Binder design notebook: a nanobody against a HicB-like antitoxin domain

The target is the HicB-like antitoxin of toxin-antitoxin system domain-containing protein, or one domain of it.

Target sequence: MEFTAVYIEVPEGFIAFVEELPGVNTQGETLQEARENLQEATAMVLEANRELAEQSLAGKTVVKEQFVPVP

Starting nanobody, numbered sequentially along the chain: QVQLQESGGGLVQAGGSLRLSCAASGSTISIKPMGWYRQAPGKEREFVAGINYDGSTNYADSVKGRFTISRDNAKNTVYLQMNSLKPEDTAVYYCAVLRHWIGGPFYGGTILVDYWGQGTQVTVSS

The two are predicted to dock like this:
Amino acid sequence: MEFTAVYIEVPEGFIAFVEELPGVNTQGETLQEARENLQEATAMVLEANRELAEQSLAGKTVVKEQFVPVP
Amino acid sequence: QVQLQESGGGLVQAGGSLRLSCAASGSTISIKPMGWYRQAPGKEREFVAGINYDGSTNYADSVKGRFTISRDNAKNTVYLQMNSLKPEDTAVYYCAVLRHWIGGPFYGGTILVDYWGQGTQVTVSS
Repeated sequence: MEFTAVYIEVPEGFIAFVEELPGVNTQGETLQEARENLQEATAMVLEANRELAEQSLAGKTVVKEQFVPVP
Repeated sequence: QVQLQESGGGLVQAGGSLRLSCAASGSTISIKPMGWYRQAPGKEREFVAGINYDGSTNYADSVKGRFTISRDNAKNTVYLQMNSLKPEDTAVYYCAVLRHWIGGPFYGGTILVDYWGQGTQVTVSS
């Protein structure tokens, strides 16, 4: 599964987000900085969402599996 | 490098209002998420309000409806309008430049602060 990174060029640099992750954005003065910041922000959001989900599973018997959605 | 200078703090009676300003220098903040934090004596620094590049905002539950964050990108400045102040609002208030904006339902909130201001004291007397 692939995510789509978007970089909006503005006079001050770039605003960056992943189309699949609404409500999360970052920035950079250069495209390279924006790329690096976007990698960090994406990892933080995915980990935070995983941690939140794990909290809800405490005390439950669960089955987990890798899921790759079909287009 | 960004330097942040807060102003507008002071002593005010409960029920009163203050407006804090945060002037940024060294770099433009127009594309950066910005925040206000506060720290009361003996307590951990806590989030108060945040504003994204596009003007969307977040507030701590304890200040919703009383505080308003805003930005004026032409002046490279962020504001915190504080109304209906309570003694519990007494703290040193800090402006912050955030690296990322992380919001929405289901997102947990580790927040990376790139730059902190020096702080301004707000004291609310009963």

All structures here are computed, and every change in binding is a prediction, not a measurement.

Round 1. I102L on the binder, in CDR3: predicted binding up vs. the current lead, which here is the starting design. Ile102 rests against Val24 and Val45 of the target. Leu102 keeps Val45, gives up Val24, and reaches Ala41 and Met44 on the target's helix. Elsewhere, the binder's Gly103 loses a backbone-to-backbone hydrogen bond with target Gly23. Leucine is as greasy as isoleucine but branches differently, and the likely benefit is that it covers more of the helix's nonpolar surface, enough to outweigh the lost hydrogen bond. I102L is carried forward.

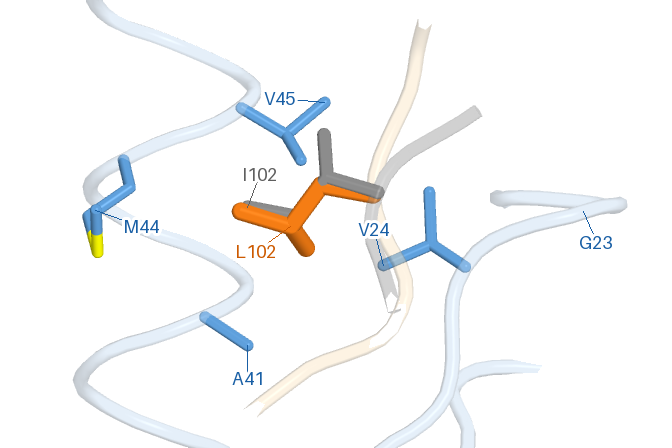
Close-up of I102L, with the old side chain in gray, the new one in orange and target residues Gly23, Val24, Ala41, Met44 and Val45 in blue. Only one of the repeated predictions is pictured each time, with dashes for its possible hydrogen bonds; the text goes by what most predictions agree on, which may be fewer bonds.

Round 2. When W101Y, in CDR3, is introduced into the current lead, predicted binding to the target declines. Trp101 does two things at target Asn25: its backbone hydrogen-bonds to the Asn25 backbone, and its side chain lies against the same residue. Tyr101 keeps the backbone pairing but loses the side-chain contact. The neighboring Leu102 also loses its contact with target Val45. Tyrosine is aromatic too, but smaller, so a plausible reason is that it covers Asn25 less well. The lead keeps Trp101.

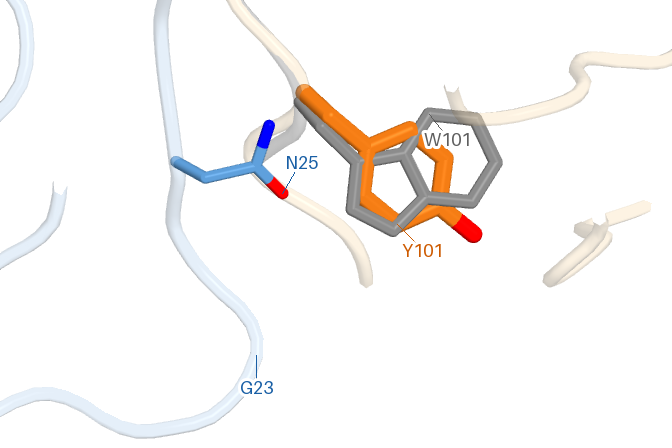
Close-up of W101Y beside target residues Gly23 and Asn25.

Round 3. Given L112M, near the end of CDR3, the variant is expected to roughly equal the current lead in binding the target. Leu112 touches the target at Met44, and Met112 touches the same residue. Both side chains are flexible, nonpolar and similar in size, which probably explains why the swap makes so little difference. The lead stays as it is, with Leu112.

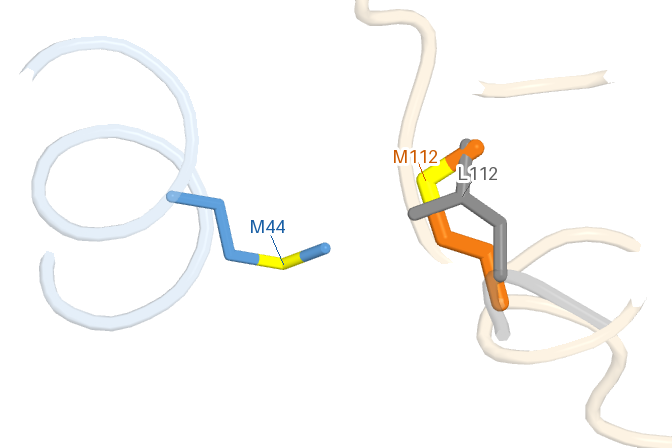
Close-up of L112M beside target residue Met44.

Round 4. Binding-wise, the G109S variant is predicted to be impaired. Residue 109 lies in CDR3 but has no lasting contact with the target, either as glycine or as serine. The recorded changes are all elsewhere on the binder. Ser30 gains a contact with target Glu12, and Ile31 gains contacts with Val10 and Gly13. Against that, Thr28 loses its contact with Glu12, Lys32 its hydrogen bond to Gln27, and Asn52 its hydrogen bond to Asn25. The two lost hydrogen bonds may matter, but nothing at position 109 itself accounts for the result. Gly109 stays in the lead.

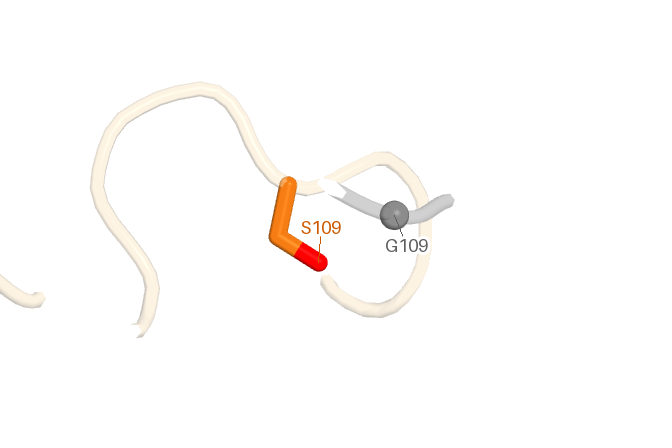
Close-up of G109S, where no target residue is close enough to be drawn.

Round 5. S30R, L102F, G103S and F106P on the binder, the first in CDR1 and the rest in CDR3: predicted binding up vs. the current lead. Ser30 hydrogen-bonds to target Glu12; Arg30 forms a salt bridge with it instead. Phe102 keeps Leu102's contacts with Ala41, Met44 and Val45 and adds Val24. Gly103 has no steady contact, whereas Ser103 sits against target Gly23, pairs with it backbone to backbone, and also hydrogen-bonds to its backbone through the side chain. Pro106 touches Met44 and Ala48, just as Phe106 does. Elsewhere, Thr28 gains Glu29 and Ile31 gains Val10, while Tyr53 loses Asn25 and Arg99 loses its contact with Asn37. The new contacts suit a surface that is acidic at Glu12 and nonpolar around Met44, but four mutations made together cannot be ranked against one another. All four are carried forward.

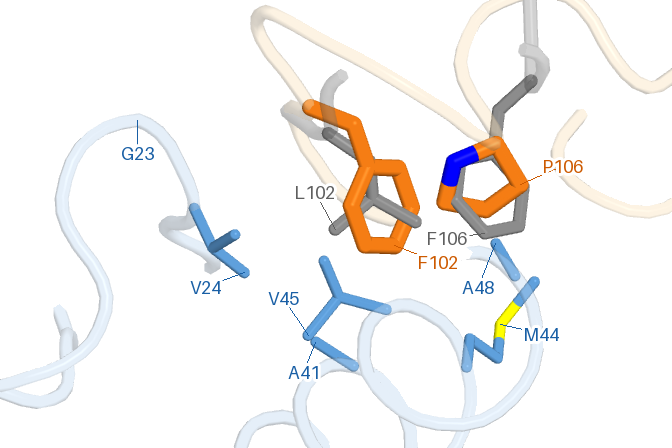
Close-up of L102F and F106P beside target residues Gly23, Val24, Ala41, Met44, Val45 and Ala48.

Round 6. When R99S, H100D, P106T and L112F, all in CDR3, are introduced into the current lead, predicted binding to the target declines sharply. In the lead, Arg99 forms a salt bridge with target Glu40 and hydrogen-bonds through its own backbone to Thr26 and Gln27. His100 hydrogen-bonds to Thr26 and Glu40 and also lies against Asn37 and Ala41. Pro106 touches Met44 and Ala48, and Leu112 touches Met44. The variant's placement on the target is not predicted reliably, so its new contacts cannot be read. One likely contributor is charge: the set removes a positive side chain that pairs with Glu40 and adds a negative one nearby. The share of each mutation remains unknown. None is kept.

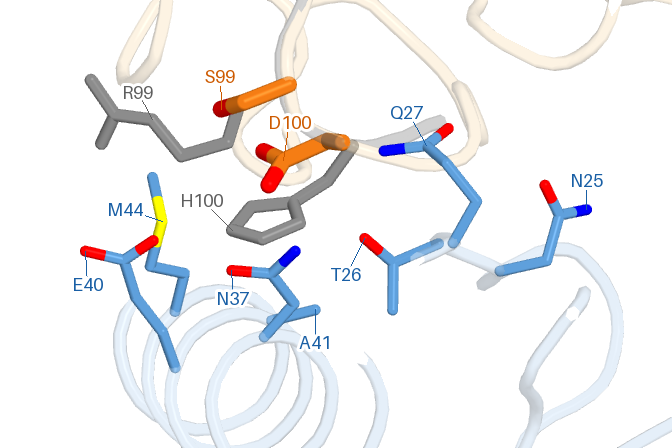
Close-up of H100D and R99S, with the variant laid onto the earlier design's pose, beside target residues Asn25, Thr26, Gln27, Asn37, Glu40, Ala41 and Met44.

Round 7. Given W101Y, tried again now that the surrounding loop has changed, the variant is expected to fall short of the current lead in binding the target. As before, Tyr101 retains the backbone pairing with target Asn25 and loses the side-chain contact that Trp101 makes there. Arg99 gains a contact with Asn37, but Ile31 loses Val10, Lys32 loses Gln27, and Asn52 loses its hydrogen bond to Asn25. The smaller ring again seems a poorer cover for Asn25. Trp101 remains in the lead.

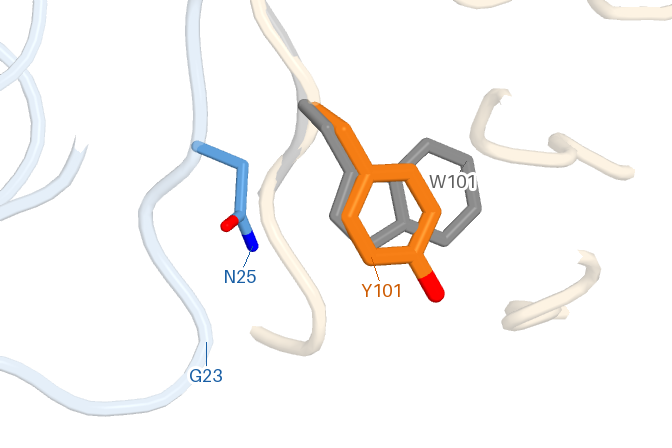
Close-up of W101Y in the changed loop, beside target residues Gly23 and Asn25.

Round 8. Binding-wise, the F102L variant is predicted to be severely impaired. This reverses a single member of the round 5 set. Phe102 touches target residues Val24, Ala41, Met44 and Val45; Leu102 holds only Val24 and Val45. The binder's Trp101 gains a backbone hydrogen bond to Asn25 and Ile111 gains Met44, while Thr28 loses Glu12, Asn52 loses its hydrogen bond to Asn25, and Ser103 loses its contact with Gly23. Leucine is nonpolar but smaller than phenylalanine, and probably leaves part of the helix surface uncovered. In this background, then, Phe102 matters in its own right, and it stays.

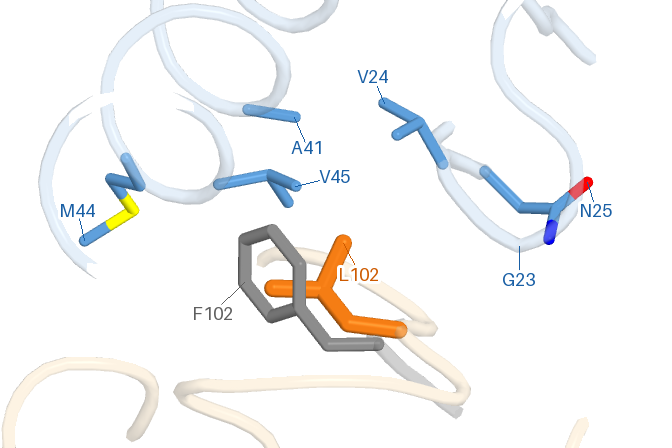
Close-up of F102L beside target residues Gly23, Val24, Asn25, Ala41, Met44 and Val45.

Round 9. G109S on the binder, the CDR3 mutation from round 4 in a new background: predicted binding up vs. the current lead. Neither Gly109 nor Ser109 has a steady contact with the target, and no contact elsewhere is recorded as changing. The contacts therefore do not explain the gain. The same swap was predicted to hurt in the earlier lead, so its effect appears to depend on the rest of the binder. G109S is carried forward.

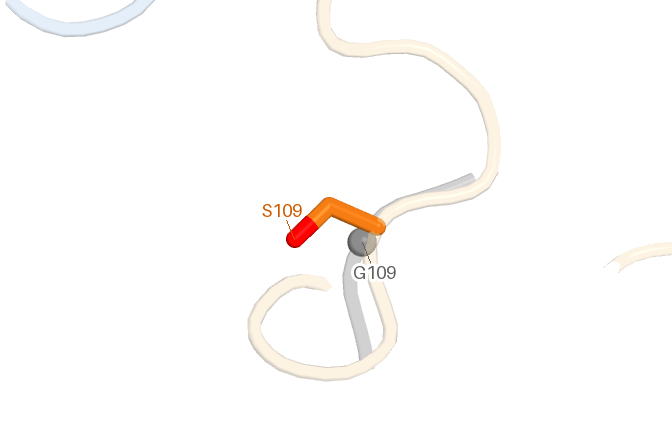
Close-up of G109S in the later lead, where no target residue is close enough to be drawn.

Round 10. When R30S, in CDR1, is introduced into the current lead, predicted binding to the target holds roughly steady. Arg30 forms a salt bridge with target Glu12 and lies against it; Ser30 returns to a hydrogen bond with the same residue. Tyr53 gains a contact with Asn25, while Ser27 loses its hydrogen bond to Glu29. Both side chains can satisfy an acidic partner, which may be why trading one for the other changes little. The lead keeps Arg30.

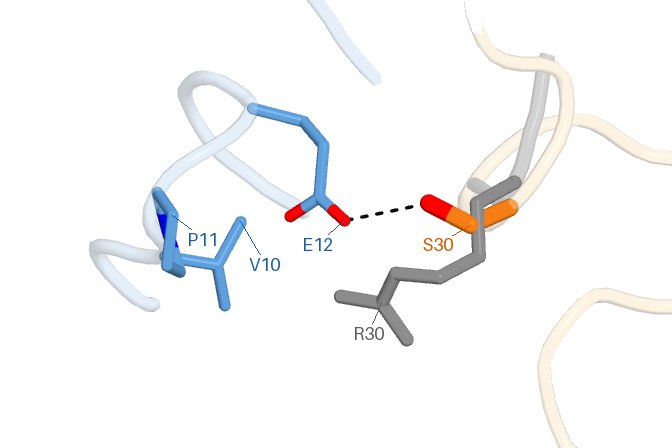
Close-up of R30S beside target residues Val10, Pro11 and Glu12.

Round 11. Given W101T, in CDR3, the variant is expected to fall far short of the current lead in binding the target. Thr101 preserves the backbone pairing with target Asn25 but not the side-chain contact. Arg30 also loses its contact with Glu12, and Asn52 its hydrogen bond to Asn25. Threonine is small and has no aromatic ring, so it probably leaves Asn25 largely uncovered. Trp101 stays.

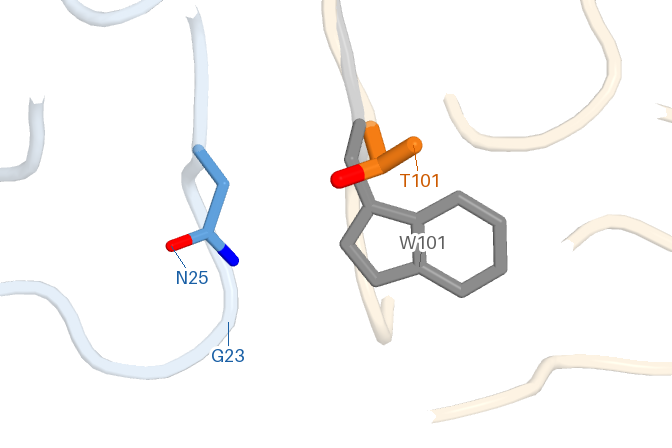
Close-up of W101T beside target residues Gly23 and Asn25.

Round 12. Binding-wise, the W101G variant is predicted to be severely impaired. Gly101 still pairs backbone to backbone with target Asn25, yet it has no side chain to lay against it. Asn52 loses its hydrogen bond to Asn25, and Phe102 loses Met44. The likely reason is the missing bulk, since the backbone pairing alone does not sustain the predicted binding. The lead is unchanged.

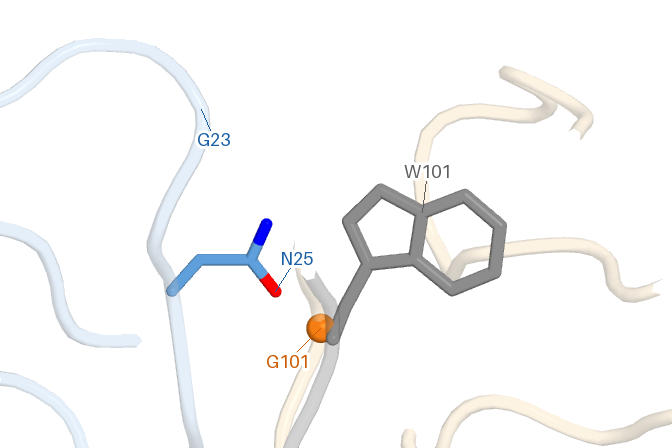
Close-up of W101G beside target residues Gly23 and Asn25.

Round 13. N52Q on the binder, in CDR2: predicted binding down vs. the current lead. Asn52 hydrogen-bonds to target Asn25. Gln52 carries the same amide group on a longer side chain, and it touches Asn25 without the hydrogen bond. The extra length probably places the amide less favorably. Asn52 stays.

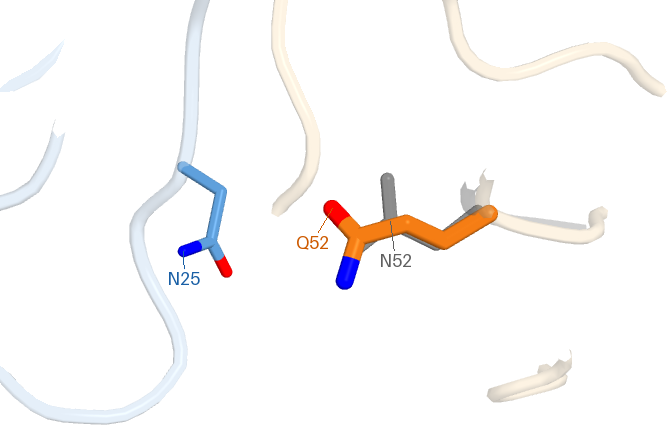
Close-up of N52Q beside target residue Asn25.

Round 14. When N52L, at the same CDR2 position, is introduced into the current lead, predicted binding to the target declines. Leu52 also rests against target Asn25 in place of the hydrogen bond. Its side chain is nonpolar and cannot form one, which makes it a poor match for a polar partner. The lead keeps Asn52.

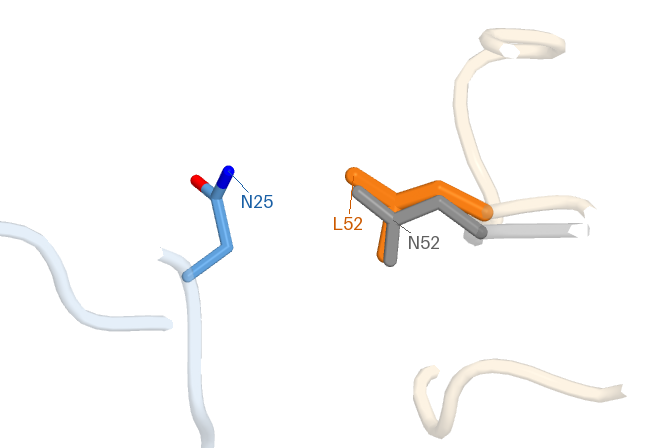
Close-up of N52L beside target residue Asn25.

Round 15. Given F102W, in CDR3, the variant is expected to fall far short of the current lead in binding the target. Trp102 keeps Val24, Met44 and Val45 of the target, drops Ala41 and picks up Ala48. Around it, Arg99 and His100 gain contacts with Met44, but Arg99 loses its salt bridge with Glu40, Ser103 loses Gly23, and Leu112 loses Met44. Tryptophan is aromatic but larger than phenylalanine, and the extra bulk probably disturbs its neighbors. Phe102 stays.

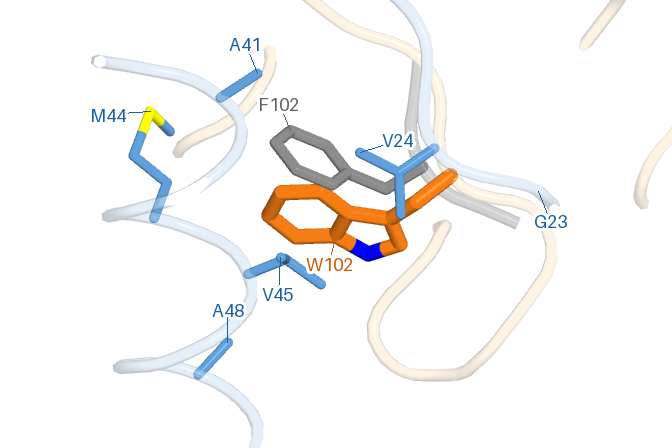
Close-up of F102W beside target residues Gly23, Val24, Ala41, Met44, Val45 and Ala48.

Round 16. Binding-wise, the F102E variant is predicted to be severely impaired. Of Phe102's four target contacts, Glu102 keeps only Val24, losing Ala41, Met44 and Val45. Ser103 gains a side-chain hydrogen bond to the backbone of Gly23, which does not make up for the loss. A charged side chain is a poor match for this nonpolar surface. Phe102 remains.

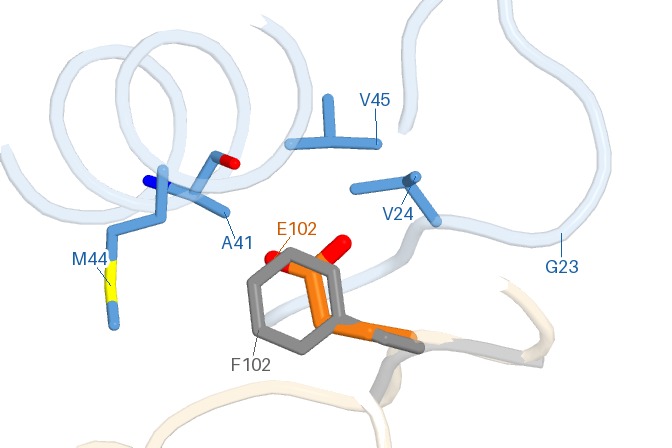
Close-up of F102E beside target residues Gly23, Val24, Ala41, Met44 and Val45.

The best design overall is the lead from round 9. It differs from the starting nanobody by S30R, I102F, G103S, F106P and G109S, and is predicted to bind far better.

Best design: QVQLQESGGGLVQAGGSLRLSCAASGSTIRIKPMGWYRQAPGKEREFVAGINYDGSTNYADSVKGRFTISRDNAKNTVYLQMNSLKPEDTAVYYCAVLRHWFSGPPYGSTILVDYWGQGTQVTVSS

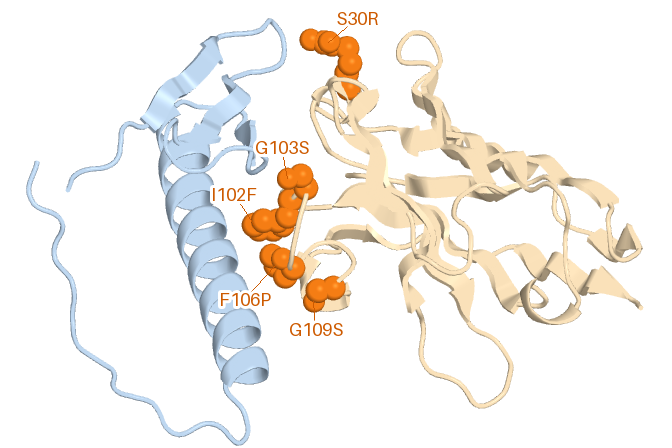
The whole final complex, with the target in pale blue, the binder in pale orange, and the side chains that differ from the start as orange spheres.

What this target wants from a binder, as far as the predictions favor anything, is a CDR3 that covers the nonpolar patch formed by target residues Val24, Ala41, Met44 and Val45. Position 102 carries much of that work and favors phenylalanine: leucine, tryptophan and glutamate all fare far worse there in the later leads, so both size and lack of charge seem to count. Position 101 favors tryptophan against target Asn25. Tyrosine is worse, threonine and glycine far worse, and all three keep the backbone pairing, so that pairing is not enough alone. Position 52 favors asparagine, whose hydrogen bond to Asn25 is lost with either glutamine or leucine.

Position 30 needs a partner for the acidic Glu12, and arginine and serine look equivalent. Position 112 accepts leucine or methionine against Met44, at least in the early lead where this was tried. Keeping Arg99 and His100 near Glu40 looks prudent, as does avoiding added negative charge there, though their replacements were tested only together with other mutations. Ser103 and Pro106 arrived in a group, so their separate value is unknown. Position 109 is a reminder to retest: with no target contact, its serine is predicted to hurt in one background and help in another.